Student: The target is a DUF3906 family protein from Alicyclobacillaceae: MFLYRLEASGQGFPPLSVIVLAESDEQAFLHAQAQIERDFLGSIAIQEFVLVQKKPVVAGQAYTVEKRLDQEEG

The starting nanobody, numbered sequentially, is: QVQLQESGGGLVQPGGSLRLSCAASGSISGINFMGWYRQAPGKQRELVAAIIGGVTTGYADSVKGRFTISRDNAKNTVYLQMNSLKPEDTAVYYCTALVGFDLPKYWGQGTQVTVSS

The predicted pose of the binder on its target:
Amino acid sequence: MFLYRLEASGQGFPPLSVIVLAESDEQAFLHAQAQIERDFLGSIAIQEFVLVQKKPVVAGQAYTVEKRLDQEEG
Amino acid sequence: QVQLQESGGGLVQPGGSLRLSCAASGSISGINFMGWYRQAPGKQRELVAAIIGGVTTGYADSVKGRFTISRDNAKNTVYLQMNSLKPEDTAVYYCTALVGFDLPKYWGQGTQVTVSS
């Protein structure tokens, strides 16, 4: 069992970090895909995942995820 | 059962390119994950790239931007284009495929990629 952090991009949803518990990399990608499809209705297309971090599930393991700012206006 | 046939490995200089191929045959109905792992001496096998659900790509962070995975759906073949190769990319590259959500995964025999001057 591992704690995964994936980054996802595509159409119909904003760029996402997806945190997944899974037994394998393959399951992590498949679970992340299903979760995005549940969270975003309408026409979406998941184009790419990047596996950014993977840790065994033990007490004290964590990921730092940068807080998303509402706007990045130039 | 699924058989995976790998090709395209070899010796290349730093900065060079290689293209790996993996063809799936046998009971290939329902493959929903197909891609590449690699293993360097003394290290654990790690994900390189995969096609998830047919068209979605997945990459390890260490290869993003340098490697590109693609699939020929008609041939049930995935390709890994490896550009800007570094000595750190030296490993045996294994094709893998997953049918459904359950284990076991299917593995190819491995192909050696060596990046050295």

Tutor: All structures and binding changes here are computed predictions, not measurements.

Student: What happens with threonine 57 to serine in the binder's CDR2 and leucine 98 to phenylalanine in CDR3?

Tutor: Thr57 hydrogen-bonds to the backbone of target strand residues Gln47 and Phe49, while Leu98 touches the target's helical Glu26. The design is predicted to bind much worse. Phe98 adds target Leu30, but Ser57 keeps only the Phe49 bond, perhaps because serine holds a strand shape less readily.

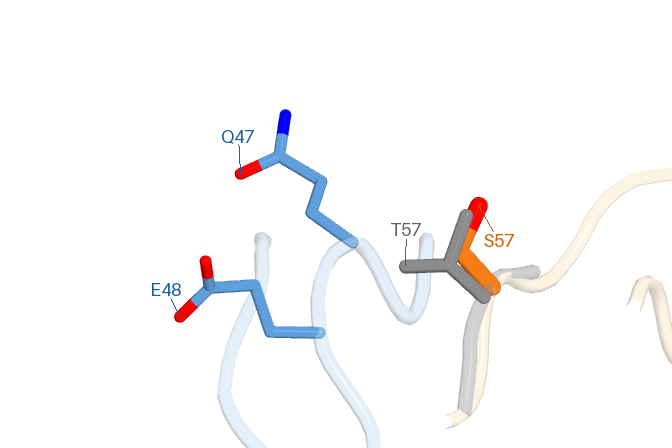
Threonine 57 to serine near target Gln47 and Glu48, with the old side chain gray, the new orange and the target blue. Here and below, any dashes link polar atoms that lie close in one sampled model; the description keeps to bonds found in a majority of the models.

Student: And threonine 56 to glutamate with threonine 57 to phenylalanine?

Tutor: Thr56, also in CDR2, bonds to target Ile46's backbone and rests against Ile46 and Phe49, beside Thr57's strand pairing. The pair is predicted to impair binding severely. Phe57 loses that pairing, and Glu56, though bonded to target Gln33, probably suffers repulsion from target Glu37.

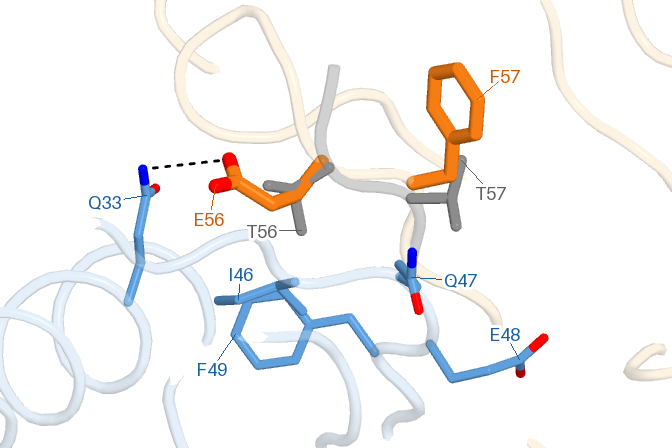
Threonine 56 to glutamate and threonine 57 to phenylalanine, with target Gln33, Ile46 and Phe49.

Student: What about leucine 98 to lysine and lysine 105 to methionine?

Tutor: Both CDR3 residues touch target Glu26, Lys105 through a salt bridge. This design is predicted to bind worse. The new side chains still touch Glu26, but neither bridges to it, suggesting that the charge's placement matters. Backbone bonds to target Ile46 and Gln47 also disappear.

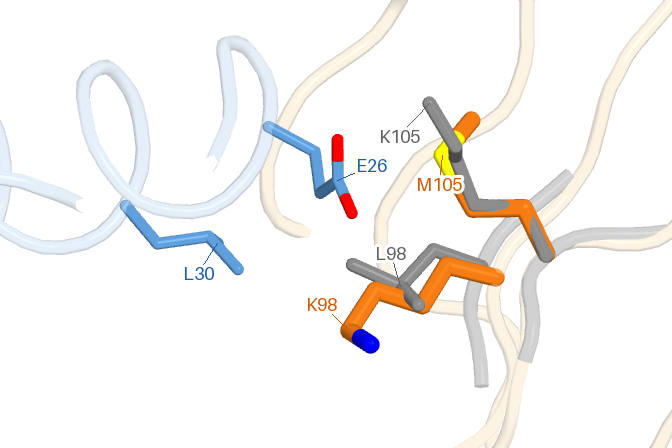
Leucine 98 to lysine and lysine 105 to methionine, near target Glu26 and Leu30.

Student: How about glycine 58 to leucine and threonine 96 to aspartate?

Tutor: CDR2's Gly58 grazes target Phe29 and Phe49; CDR3's Thr96 has no lasting contact. The combination is predicted to bind far worse, and no reliable complex emerges. Leucine may be too bulky there, or aspartate may disturb the binder.

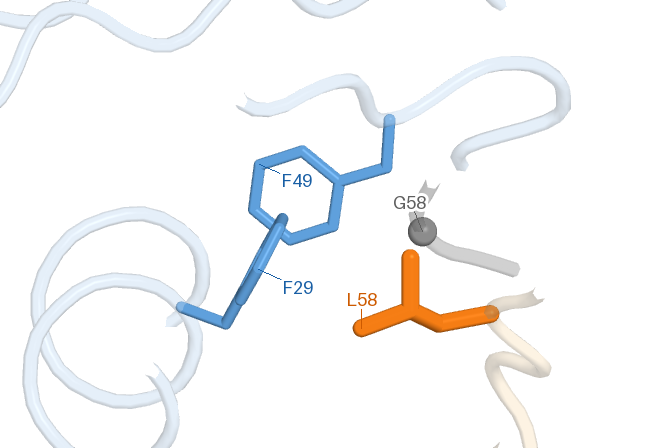
Glycine 58 to leucine beside target Phe29 and Phe49.

Student: Suppose we take tyrosine 59 to glutamate and lysine 105 to arginine?

Tutor: CDR2's Tyr59 lies against target Glu48 and pairs with the backbone of Phe49 and Leu51; Lys105 bridges to Glu26. These replacements are predicted to impair binding greatly, leaving the binder's placement uncertain. Arginine preserves the charge, so repulsion between Glu59 and target Glu48 is the likelier suspect.

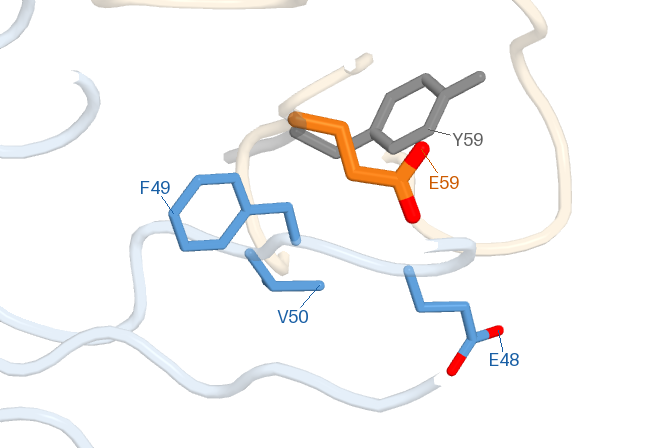
Tyrosine 59 to glutamate near target Glu48, Phe49 and Val50.

Student: And isoleucine 52 to valine with threonine 56 to arginine?

Tutor: CDR2's Ile52 covers target Phe29 and Leu30, while Thr56 meets Ile46 and Phe49. The result is predicted to bind worse. Arg56 bonds to target Gln33 and bridges to Glu37, but gives up Phe49 and the Ile46 backbone bond, and Val52 loses Leu30. The polar gains apparently fall short of those losses.

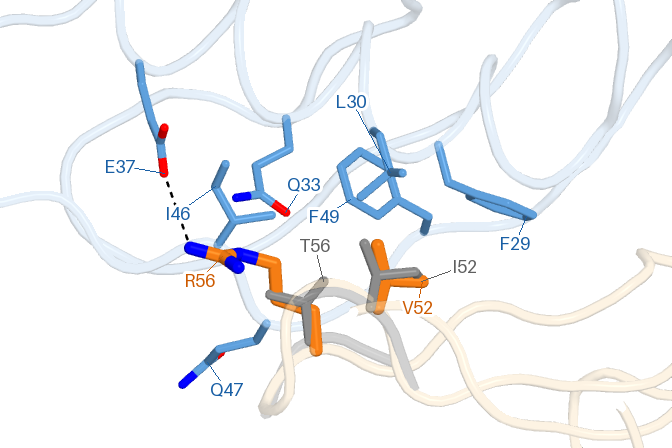
Isoleucine 52 to valine and threonine 56 to arginine, with target Phe29, Leu30, Gln33 and Glu37.

Student: What of phenylalanine 33 to tyrosine and leucine 98 to valine?

Tutor: Phe33, in CDR1, contacts target Glu26 and Phe29, and Leu98 contacts Glu26. The design is predicted to bind about as well as before. Both replacements keep those partners, so they seem tolerated. The starting sequence remains the current lead.

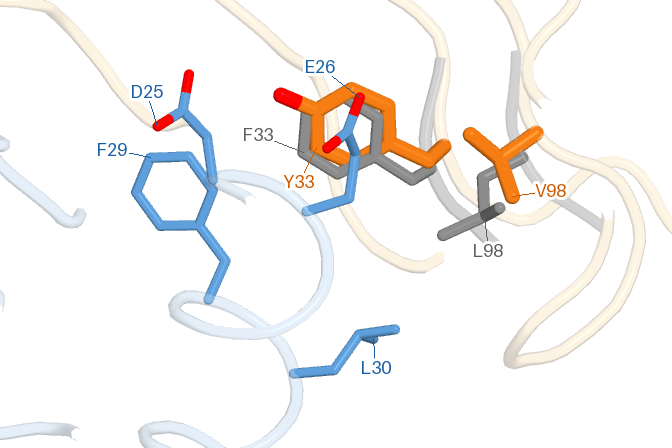
Phenylalanine 33 to tyrosine and leucine 98 to valine, near target Glu26 and Phe29.

Student: And threonine 57 to proline with leucine 98 to valine?

Tutor: Thr57 bonds to the backbone of target Gln47 and Phe49; Leu98 touches Glu26. This pair is predicted to improve binding and becomes the current lead. Pro57 keeps the Phe49 bond and rests against Gln47 instead of bonding to it, while Val98 retains Glu26. Proline may stiffen the loop into a suitable shape, though it is not tested alone.

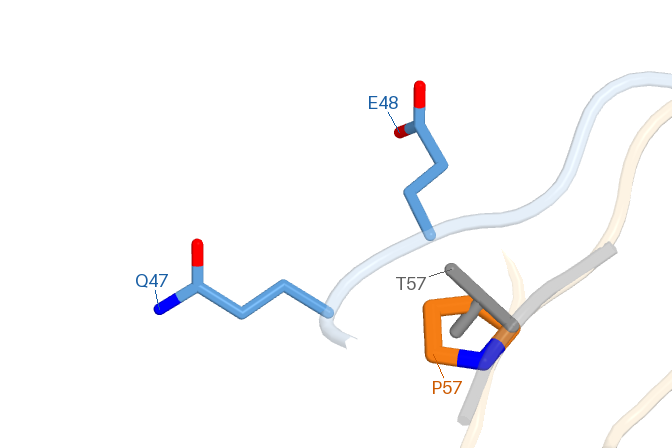
Threonine 57 to proline beside target Gln47 and Glu48.

Student: What follows from phenylalanine 33 to leucine and threonine 56 to aspartate?

Tutor: Phe33 touches target Glu26 and Phe29, and Thr56 touches Ile46 and Phe49. The design is predicted to bind much worse than the current lead, with no dependable binding arrangement. Removing an aromatic ring and putting an acid against hydrophobic residues could both contribute.

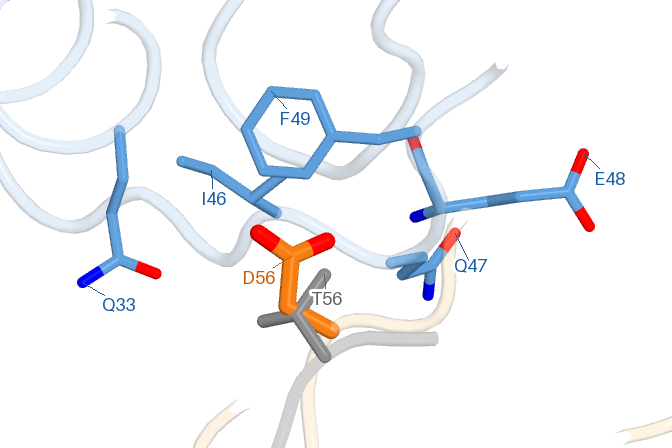
Threonine 56 to aspartate, overlaid on the earlier design's pose near target Ile46 and Phe49.

Student: How do glycine 53 to arginine and phenylalanine 101 to leucine fare?

Tutor: CDR2's Gly53 only brushes target Leu30, while CDR3's Phe101 lies on Gln27 and Leu30. They are predicted to impair binding. Arg53 gains Leu30 and a salt bridge to target Glu37, but Leu101 loses Gln27 and Pro57 loses its strand contacts. Reaching Glu37 may pull CDR2 out of position.

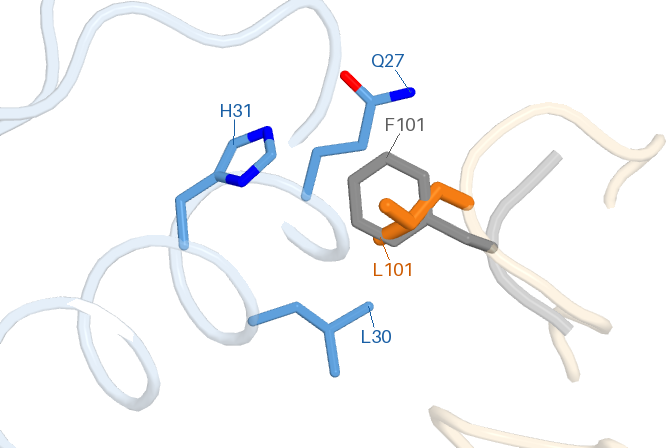
Phenylalanine 101 to leucine near target Gln27, Leu30 and His31.

Student: And proline 57 to histidine with phenylalanine 101 to tryptophan?

Tutor: Pro57 touches target Gln47 and bonds to Phe49; Phe101 touches Gln27 and Leu30. This combination is predicted to bind far worse. Trp101 trades Gln27 for His31, and His57 loses the strand pairing, as Phe57 does. Aromatic side chains seem to fit poorly at 57.

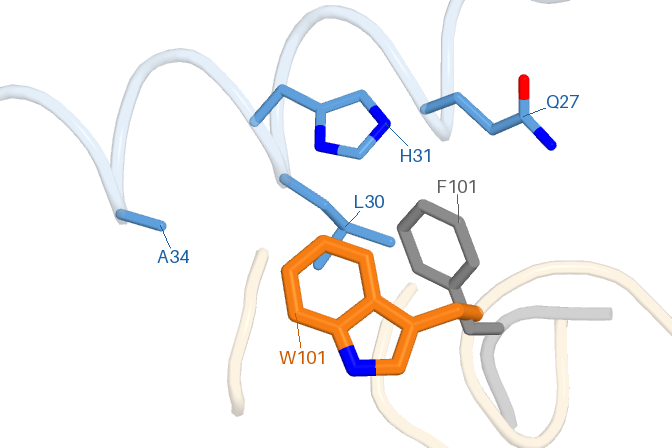
Phenylalanine 101 to tryptophan near target Gln27, Leu30, His31 and Ala34.

Student: What about phenylalanine 33 to arginine and glycine 53 to phenylalanine?

Tutor: Phe33 meets target Glu26 and Phe29, and Gly53 scarcely reaches Leu30. The replacements are predicted to impair binding heavily, and no trustworthy complex forms. Arginine may suit Phe29 poorly, or the new ring may crowd the target's helix.

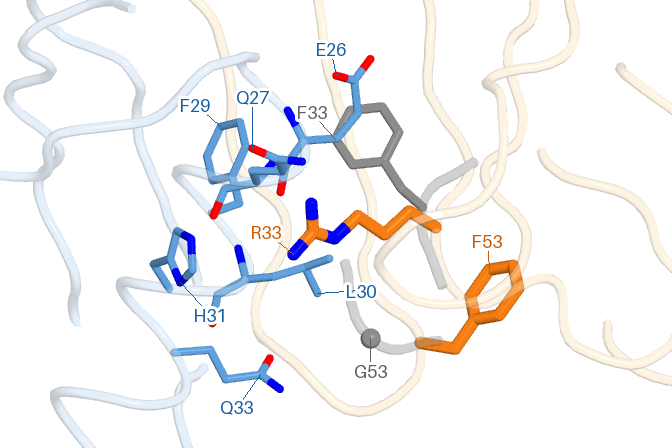
Phenylalanine 33 to arginine and glycine 53 to phenylalanine, overlaid on the earlier design's pose near target Glu26, Phe29 and Leu30.

Student: And threonine 56 to isoleucine with glycine 58 to alanine?

Tutor: Thr56 rests on target Ile46 and Phe49, while Gly58 skims Phe29 and Phe49. The design is predicted to bind better, so both replacements enter the current lead. Ile56 keeps its partners and adds target Glu48; Ala58 now sits against both aromatic rings. Together they probably fill this hydrophobic patch more snugly, with a methyl fitting where leucine may not.

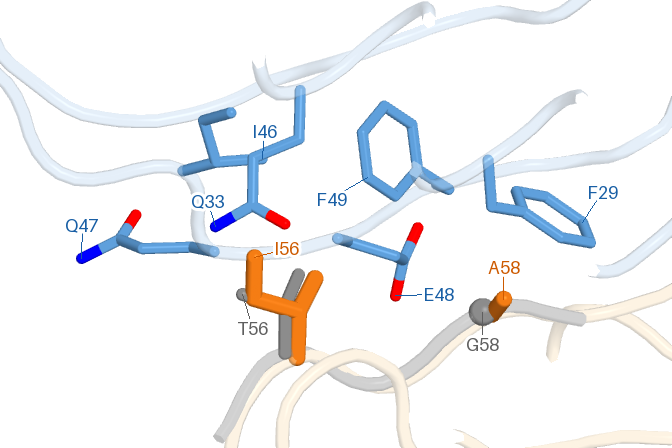
Threonine 56 to isoleucine and glycine 58 to alanine, with target Phe29, Ile46, Glu48 and Phe49.

Student: What happens with phenylalanine 33 to leucine and phenylalanine 101 to tyrosine?

Tutor: Phe33 contacts target Glu26 and Phe29; Phe101 now contacts just Leu30. The pair is predicted to bind worse. Tyr101 keeps Leu30 and adds a backbone hydrogen bond with target Gln27, but Leu33 loses Phe29, which plausibly costs more.

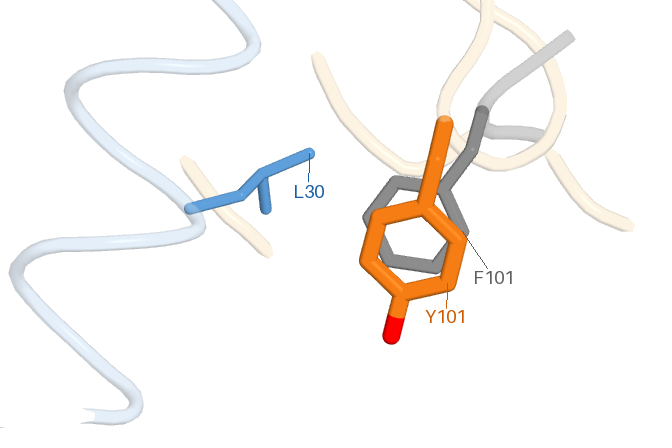
Phenylalanine 101 to tyrosine beside target Leu30.

Student: And phenylalanine 33 to leucine with tyrosine 59 to leucine?

Tutor: Phe33 meets target Glu26 and Phe29, while Tyr59 covers Glu48 and pairs with the strand. This design is predicted to bind much worse. Leu33 again misses Phe29. Leu59 keeps the backbone bonds but loses Glu48, as does the salt bridge from the binder's framework Lys64. Tyrosine's ring may help organize that region.

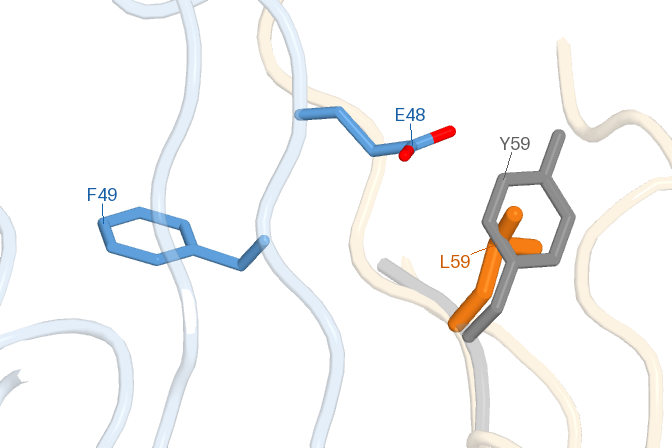
Tyrosine 59 to leucine near target Glu48 and Phe49.

Student: How about glycine 53 to asparagine and proline 104 to glutamate?

Tutor: In the current lead, neither Gly53 nor CDR3's Pro104 holds a steady target contact. The replacements are predicted to improve binding and are both kept. Asn53 hydrogen-bonds to target Gln33, a plausible gain, although Phe101 leaves Leu30. Glu104 makes no lasting contact, so any contribution from it is unexplained.

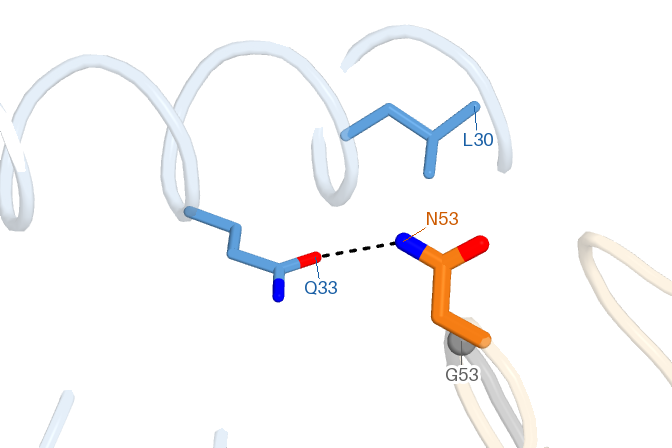
Glycine 53 to asparagine near target Leu30 and Gln33.

Student: Which design is best overall?

Tutor: That last one, carrying Asn53, Ile56, Pro57, Ala58, Val98 and Glu104. It is predicted to bind far better than the start, with a confidently modelled interface: QVQLQESGGGLVQPGGSLRLSCAASGSISGINFMGWYRQAPGKQRELVAAIINGVIPAYADSVKGRFTISRDNAKNTVYLQMNSLKPEDTAVYYCTAVVGFDLEKYWGQGTQVTVSS

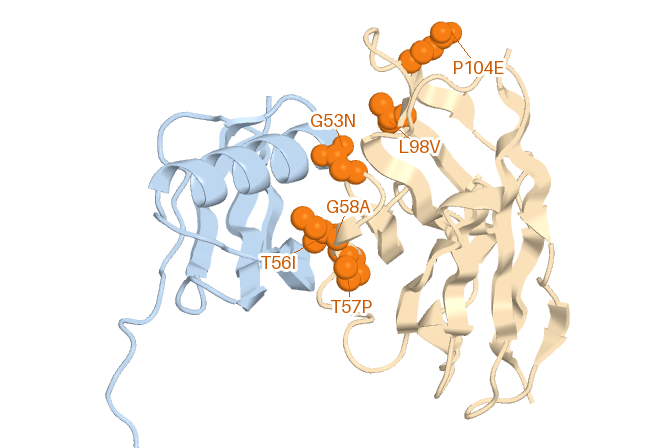
The final complex, with the target pale blue, the binder pale orange and side chains that differ from the start as orange spheres.

Student: What does this target want from a binder?

Tutor: The predictions favor backbone pairing with its Phe49 and Leu51, through binder residues 57, 59 and 61, with proline at 57. They favor hydrophobic cover for target Phe29, Ile46 and Phe49: an aromatic ring at binder position 33, isoleucine at 52 and 56, alanine at 58 and the framework's Leu47. Among polar contacts, binder Asn53 meets target Gln33, Tyr37 meets Asp25, Lys105 bridges to Glu26, and Lys64 bridges to Glu48, which Tyr59 also touches.

They disfavor charges at binder position 56, serine or aromatics at 57, bulk at 53 or 58, replacing Tyr59, losing the ring at 33, and reaching target Glu37 at the expense of strand contacts. Because every design pairs two replacements, these individual preferences remain inferences.